The target was the Colicin E3-like ribonuclease domain-containing protein from bacteria.

Target sequence: MDPYKGSVRTNGRSGKSARFYEWDHTHNDIEVYGPGPAYRHLGSMDPRDGDMYKGPVKGRNLQGKLR

Starting nanobody, numbered sequentially along the chain: QVQLQESGGGLVQAGGSLRLSCATSTHTLNLVVFAWFRQAPGKEREFVAVLIRIIGMTDYANSVKNRFTISRDNAKNTVYLQMNSLKPEDTAVYYCAAAQMDKNKGGRYEFDNWGQGTQVTVSS

Modelled complex:
Amino acid sequence: MDPYKGSVRTNGRSGKSARFYEWDHTHNDIEVYGPGPAYRHLGSMDPRDGDMYKGPVKGRNLQGKLR
Amino acid sequence: QVQLQESGGGLVQAGGSLRLSCATSTHTLNLVVFAWFRQAPGKEREFVAVLIRIIGMTDYANSVKNRFTISRDNAKNTVYLQMNSLKPEDTAVYYCAAAQMDKNKGGRYEFDNWGQGTQVTVSS
């Protein structure tokens, strides 16, 4: 994973394939976000196998965290 | 059953450094998430650092960012915590934790393998 901003990481891809990742140490999972400029929350990933085991949270995105 | 054994704790002056080691009893290929936690007397256990193998990601608690580094040596089945610029507030028992790949788990993820802890004491 490539650095992006602060603790946020990226898969380094562009366009619709871009993904951004943030560790959630409260739930011990990975929050996954889609491409900018929206950076919409796509769900939460199980860190053990990469399974997207939770769906997106309404209104959650990275826009404010990336300013 | 995976067993974890921490080492490298001790007494160090503020501003000093320590490197903690976490030896695993099996090949780390079966372990996919590694973390360090710490607990000071009278406080709840707190997150320090995590290393997630499947996406090559590390993260840190805000209180230790830029001072601590989690790493793994694939050949030695060992996870490290390099602690620099230590402060008295870092005084705690440090615990290593790990998780195996488990395709049957859903919901909230929890670490299922823990060490017994190593004491780090930072004097002013």

Every structure and every effect on binding described here was computed rather than measured.

In round 1, Ile55→Leu + Lys105→Arg, placed in the starting nanobody, seemed inconsequential for predicted binding. In CDR2, Leu55 kept the backbone hydrogen bond to target Met1 and the packing against Met1 and Ile30, and also reached Met45. In CDR3, Arg105 stopped packing against target Arg48 but still held a like charge near it. The starting design remained the running best.

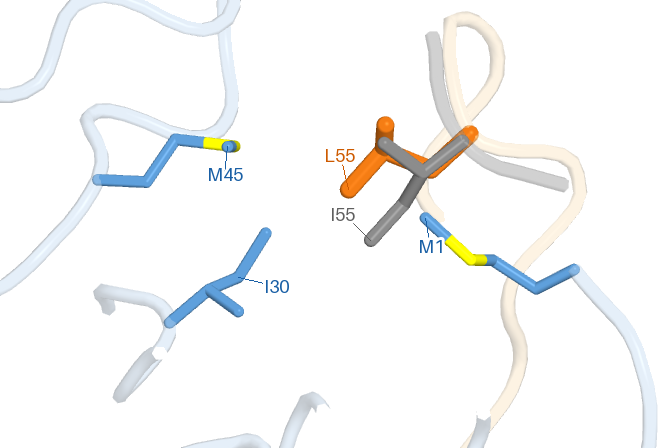
Ile55→Leu, with the old side chain in gray, the new one in orange, and target Met1, Ile30 and Met45 in blue. Throughout, dashed lines are the polar contacts of just the one model drawn; only those that persist from model to model count as bonds in the text.

For Gly56→Asp + Met101→Ser in round 2, the computed binding outlook was positive. Asp56 in CDR2 formed a backbone hydrogen bond with target Met1, which glycine had only grazed, while CDR3 position 101 stayed at the edge of target Arg48. Elsewhere, binder Thr58 gained a backbone hydrogen bond to target Arg9, and binder Lys105 a salt bridge to target Asp51. Both mutations were carried forward, their separate contributions unknown.

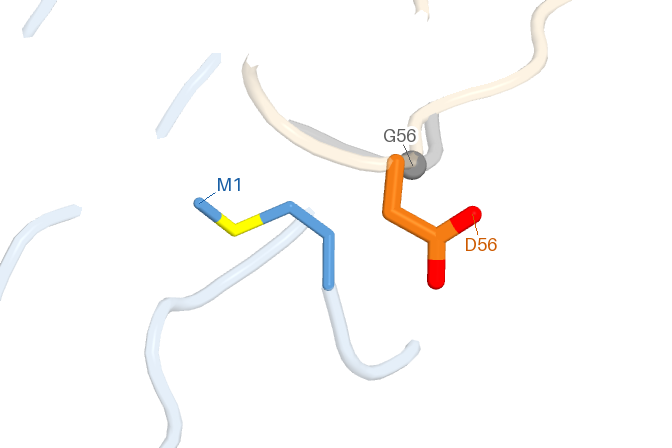
Gly56→Asp beside target Met1.

Applied in round 3, Met57→Arg + Glu110→Ser was predicted to be highly detrimental to binding. Met57 in CDR2 had rested against target Arg9, Tyr21, Glu22 and Trp23, whereas Glu110 in CDR3 only brushed target Asn28. The variant could not be placed reliably and was dropped. A positive charge beside target Arg9 was a plausible cause, though neither mutation was tested alone.

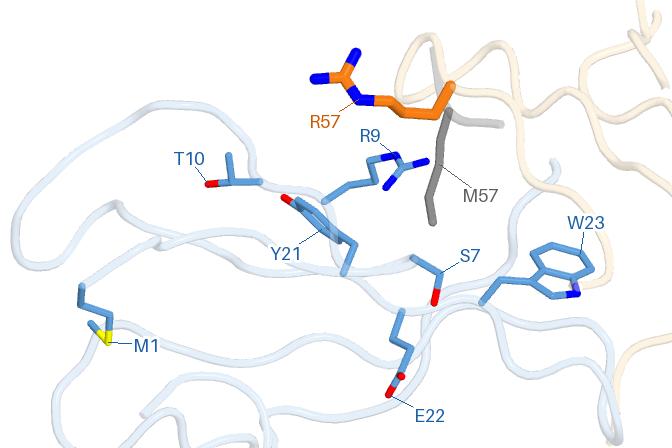
Met57→Arg among target residues including Arg9, Tyr21, Glu22 and Trp23.

In round 4, the Tyr109→Leu variant's affinity was estimated to be far higher than that of the running best. By then the CDR3 tyrosine made only glancing contact with target Asn28. Leucine packed against target Asn28 and Arg48 and made a backbone hydrogen bond to Asn28. Binder Gly107 gained one to target Arg48, although binder Ala99 and Phe111 lost packing. The smaller side chain may have let the loop settle more closely. This became the running best.

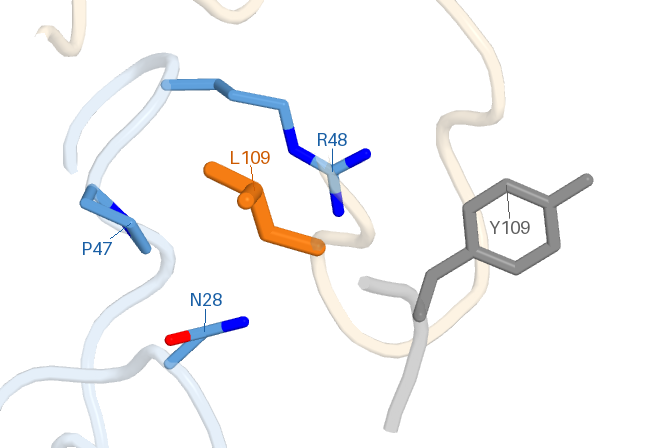
Tyr109→Leu with target Asn28, Pro47 and Arg48.

With Val50→Leu + Ile54→Tyr + Asp56→Glu in round 5, modelled affinity appeared lower than that of the running best. Of these CDR2 positions, 50 stayed on target Trp23 and 56 was by now marginal with either residue. Tyr54 kept target Asp49 but traded Pro47 and Arg48 for Gly50, and framework Phe47 came off target Trp23. Binder Asp59 and Arg108 gained hydrogen bonds, but the added bulk may have disturbed more valuable packing. The set was discarded.

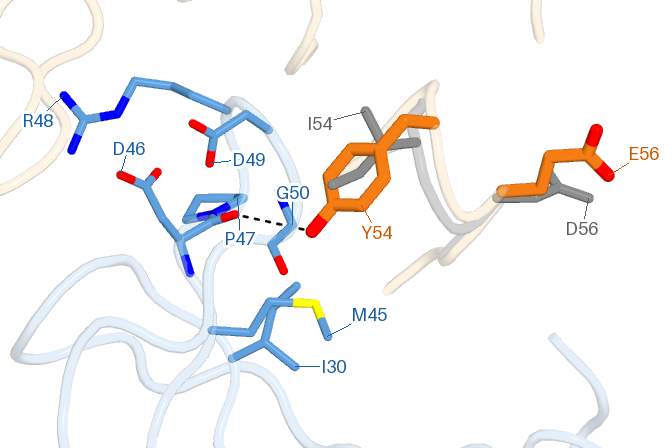
Ile54→Tyr + Asp56→Glu near target Pro47, Arg48, Asp49 and Gly50.

Round 6 predicted that Ile52→Val + Asp59→Thr + Leu109→Asp might well bind less tightly than the running best. In CDR2, Val52 retained target Trp23, Ile30 and Pro47, while Thr59 stayed on Trp23 and added a hydrogen bond to the target's Ser7 backbone. Asp109 kept its backbone bond but exchanged packing on target Asn28 and Arg48 for His27. Losing leucine's nonpolar surface was one possible cause, and none of the mutations was kept.

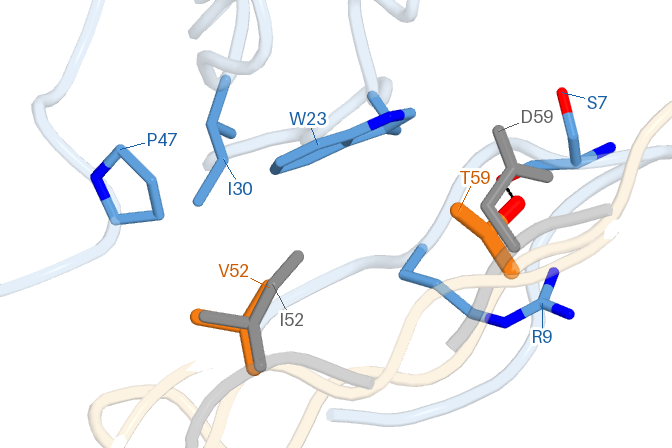
Ile52→Val + Asp59→Thr with target Ser7, Arg9, Trp23, Ile30 and Pro47.

In round 7, Ile54→Val seemed to make little difference to predicted binding. The shorter side chain held target Arg48 and Asp49 but lost Pro47, while binder Ile55 picked up target Met45. The Pro47 contact therefore looked dispensable at this position. Ile54 stayed.

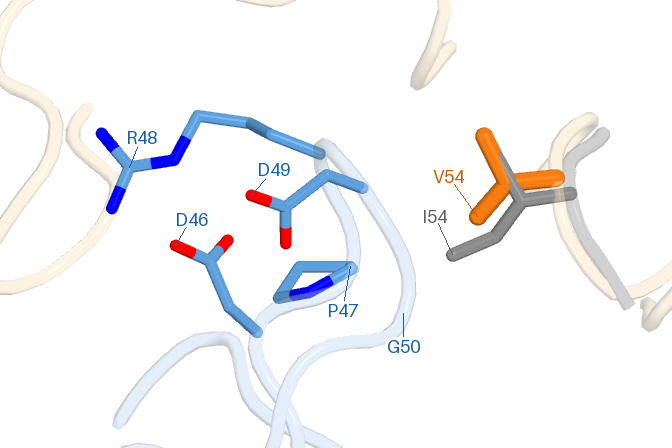
Ile54→Val against the target stretch from Asp46 to Gly50.

The computed outlook for Asp56→Gln in round 8 was neutral. Both residues merely skimmed target Met1, suggesting that the negative charge introduced in round 2 was not needed here. The running best was unchanged.

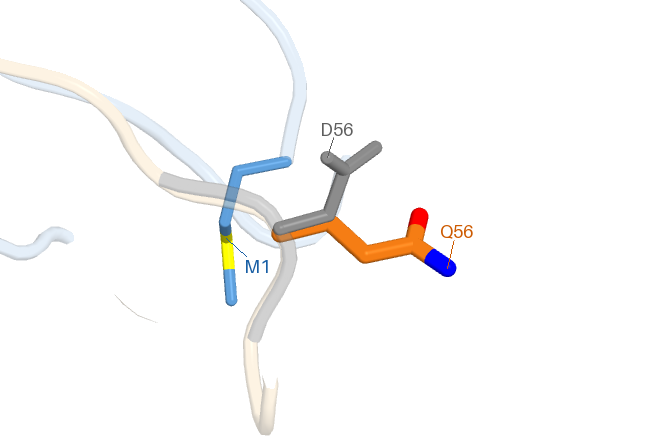
Asp56→Gln beside target Met1.

Applied to CDR3 in round 9, Phe111→Tyr was predicted to be neutral for binding. Phenylalanine lay at the fringe of target Asn28, and tyrosine only grazed that residue and Trp23, with no evident partner for its hydroxyl. Binder Leu109 gained packing on target Pro47 without apparent benefit. Phe111 was retained.

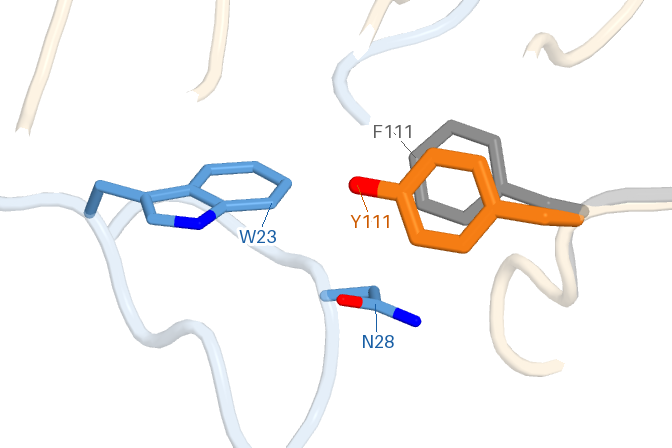
Phe111→Tyr with target Trp23 and Asn28.

In round 10, the affinity of Ile55→Met + Asn104→Gln + Lys105→Trp was estimated to be higher than that of the running best. Met55 added target Tyr21 and Met45 to its contacts with Met1 and Ile30, and made a backbone hydrogen bond to Met1. Neither new CDR3 residue held a steady contact, so Asn104's backbone bond to target Arg48 and Lys105's salt bridges to target Asp46, Asp49 and Asp51 were lost. Binder Lys103, however, now paired with those aspartates, apparently taking over the role. The mutations entered the running best together, with none individually credited.

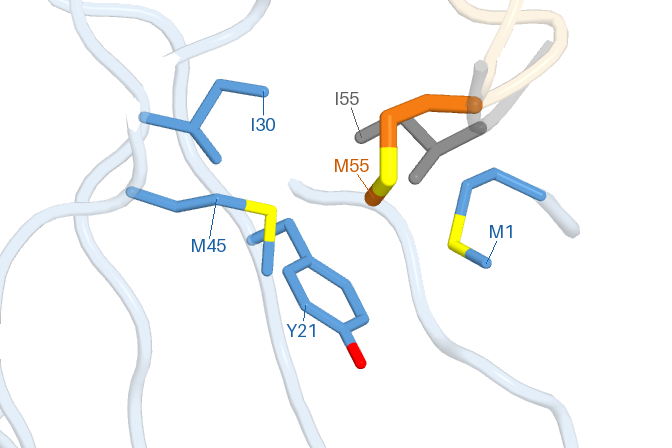
Ile55→Met with target Met1, Tyr21, Ile30 and Met45.

With Lys103→Asn + Arg108→Thr + Leu109→Phe in round 11, modelled affinity appeared far lower. Within CDR3, Asn103 lost the salt bridges and all steady contact, and Thr108 kept target His27 but lost Tyr53. Phe109 preserved leucine's contacts and added target Pro47. That pattern pointed to the removal of long, positive side chains, especially the lysine facing the aspartates, without proving it. The variant was set aside.

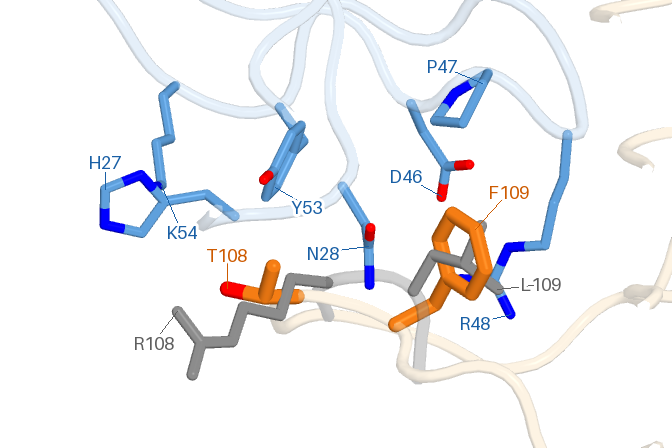
Arg108→Thr + Leu109→Phe near target His27, Asn28, Pro47, Arg48 and Tyr53.

Taken alone in round 12, Leu109→Gln was expected to bind far less tightly than the running best. Leucine had packed against target Asn28 and Arg48, but the variant gave no trustworthy arrangement to compare. Together with the tyrosine and aspartate results, this suggested a preference for a wholly nonpolar side chain. Leu109 stayed.

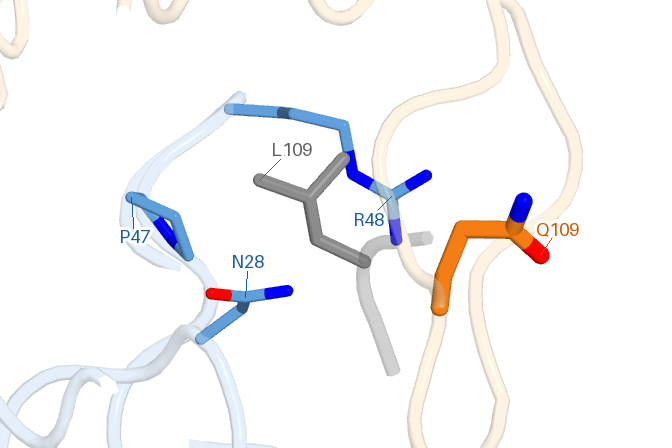
Leu109→Gln laid onto the earlier design's pose, with target Asn28, Pro47 and Arg48.

In round 13, Ile52→Val + Met55→Val seemed unfavorable to predicted binding. Val52 again kept isoleucine's partners. Val55 touched only target Met1, losing the backbone bond along with Tyr21, Ile30 and Met45, while binder Met57 gained contact with target Met1 and Ile30. Valine may have been too short at 55, but Val52 had also featured in the round 6 decline and could not be cleared. Neither was adopted.

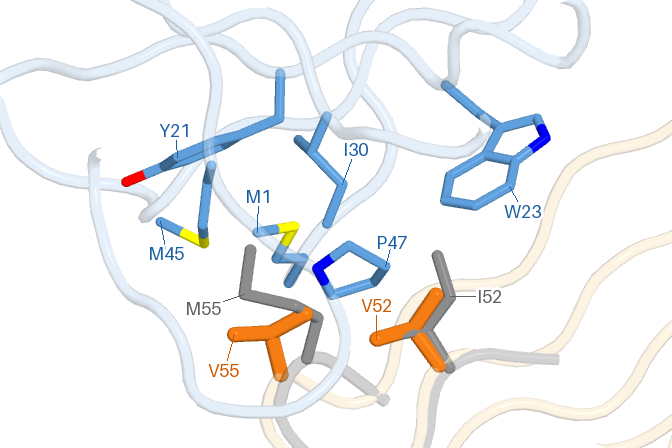
Ile52→Val + Met55→Val with target Met1, Tyr21, Trp23, Ile30, Met45 and Pro47.

For the reversion Met55→Ile in round 14, the computed binding outlook was neutral. Isoleucine kept target Met1 and Ile30 but gave up Tyr21, Met45 and the backbone bond, while binder Ile54 regained target Arg48. Methionine's extra contacts thus seemed to add little, and the round 10 gain more likely involved the CDR3 mutations. The running best kept Met55.

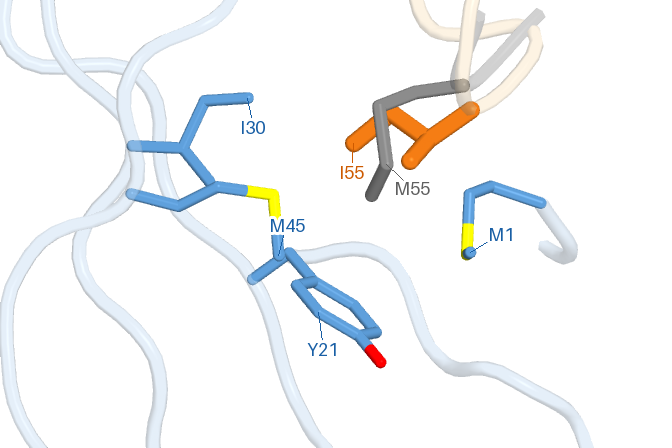
Met55→Ile with target Met1, Tyr21, Ile30 and Met45.

Applied in round 15, Val33→Lys + Thr58→Asp + Lys103→Asn was predicted to be strongly detrimental to binding. Val33 in CDR1 had packed against target Pro47 and Arg48, Thr58 in CDR2 had brushed target Arg9, and Lys103 had engaged the target's aspartates. No dependable pose emerged, so repulsion between Lys33 and target Arg48 and loss of the salt bridges remained conjectures. The set was dropped.

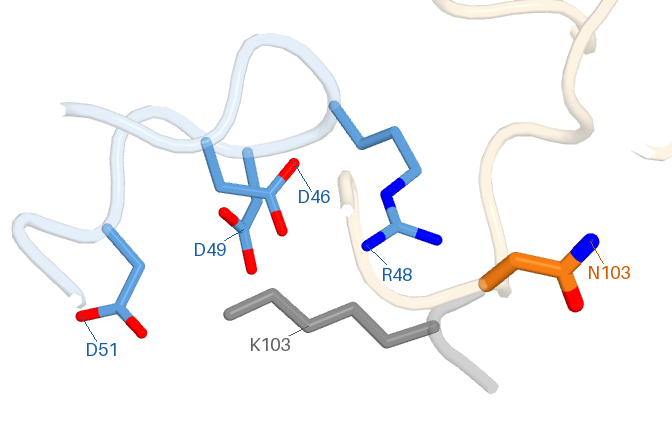
Lys103→Asn laid onto the earlier design's pose, with target Asp46, Arg48, Asp49 and Asp51.

In round 16, the affinity of Met55→Tyr + Lys103→Gln + Arg108→His was estimated to be far below that of the running best. Tyr55 packed against target Met1, Ile30 and Met45 but lacked the backbone bond. Gln103 replaced the salt bridges with a hydrogen bond to target Arg48, His108 made only faint contacts, and binder Gly107 lost its bond to that same arginine. Lost charge pairing was again a likely contributor, and the variant was not kept.

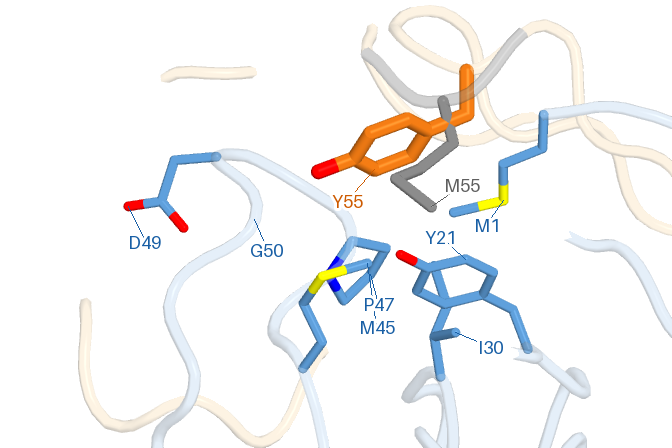
Met55→Tyr among target residues including Met1, Tyr21, Ile30 and Met45.

The best design overall came from round 10 and carried Ile55→Met + Gly56→Asp + Met101→Ser + Asn104→Gln + Lys105→Trp + Tyr109→Leu. It was predicted to bind far better than the start, with moderate confidence in its modelled interface.

Final sequence: QVQLQESGGGLVQAGGSLRLSCATSTHTLNLVVFAWFRQAPGKEREFVAVLIRIMDMTDYANSVKNRFTISRDNAKNTVYLQMNSLKPEDTAVYYCAAAQSDKQWGGRLEFDNWGQGTQVTVSS

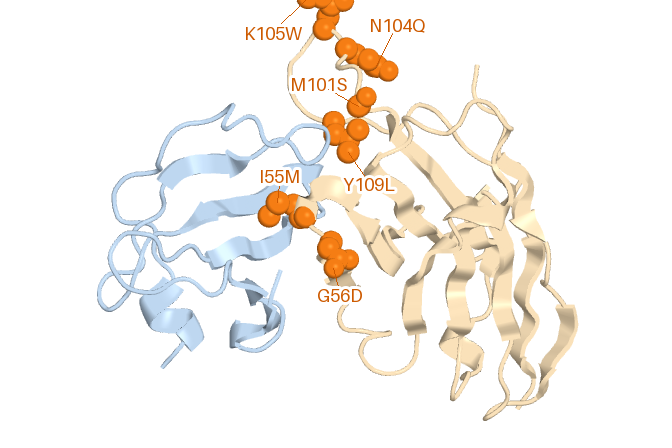
The whole final complex, with the target in pale blue, the binder in pale orange and side chains that differ from the start as orange spheres.

The predictions most clearly favored leucine at binder position 109, against target Asn28 and Arg48. They also favored Lys103 facing target Asp46, Asp49 and Asp51, and Arg108 along target His27 and Tyr53, although both were only ever replaced alongside other mutations. Hydrophobic side chains carried most of the remaining interface: binder Phe47, Val50, Ile52 and Met57 around target Trp23, binder Val32, Val33 and Ile54 along the target's Pro47 to Asp49 loop, and methionine, isoleucine or leucine at 55 reaching target Met1 and Ile30. Binder Val54, Gln56 and Tyr111 were tolerated. The predictions disfavored glutamine or tyrosine at 109, as well as combinations that removed Lys103, put aspartate at 109, placed a positive charge at 33 or 57 near the target's arginines, enlarged 50 and 54, or shortened 52 and 55.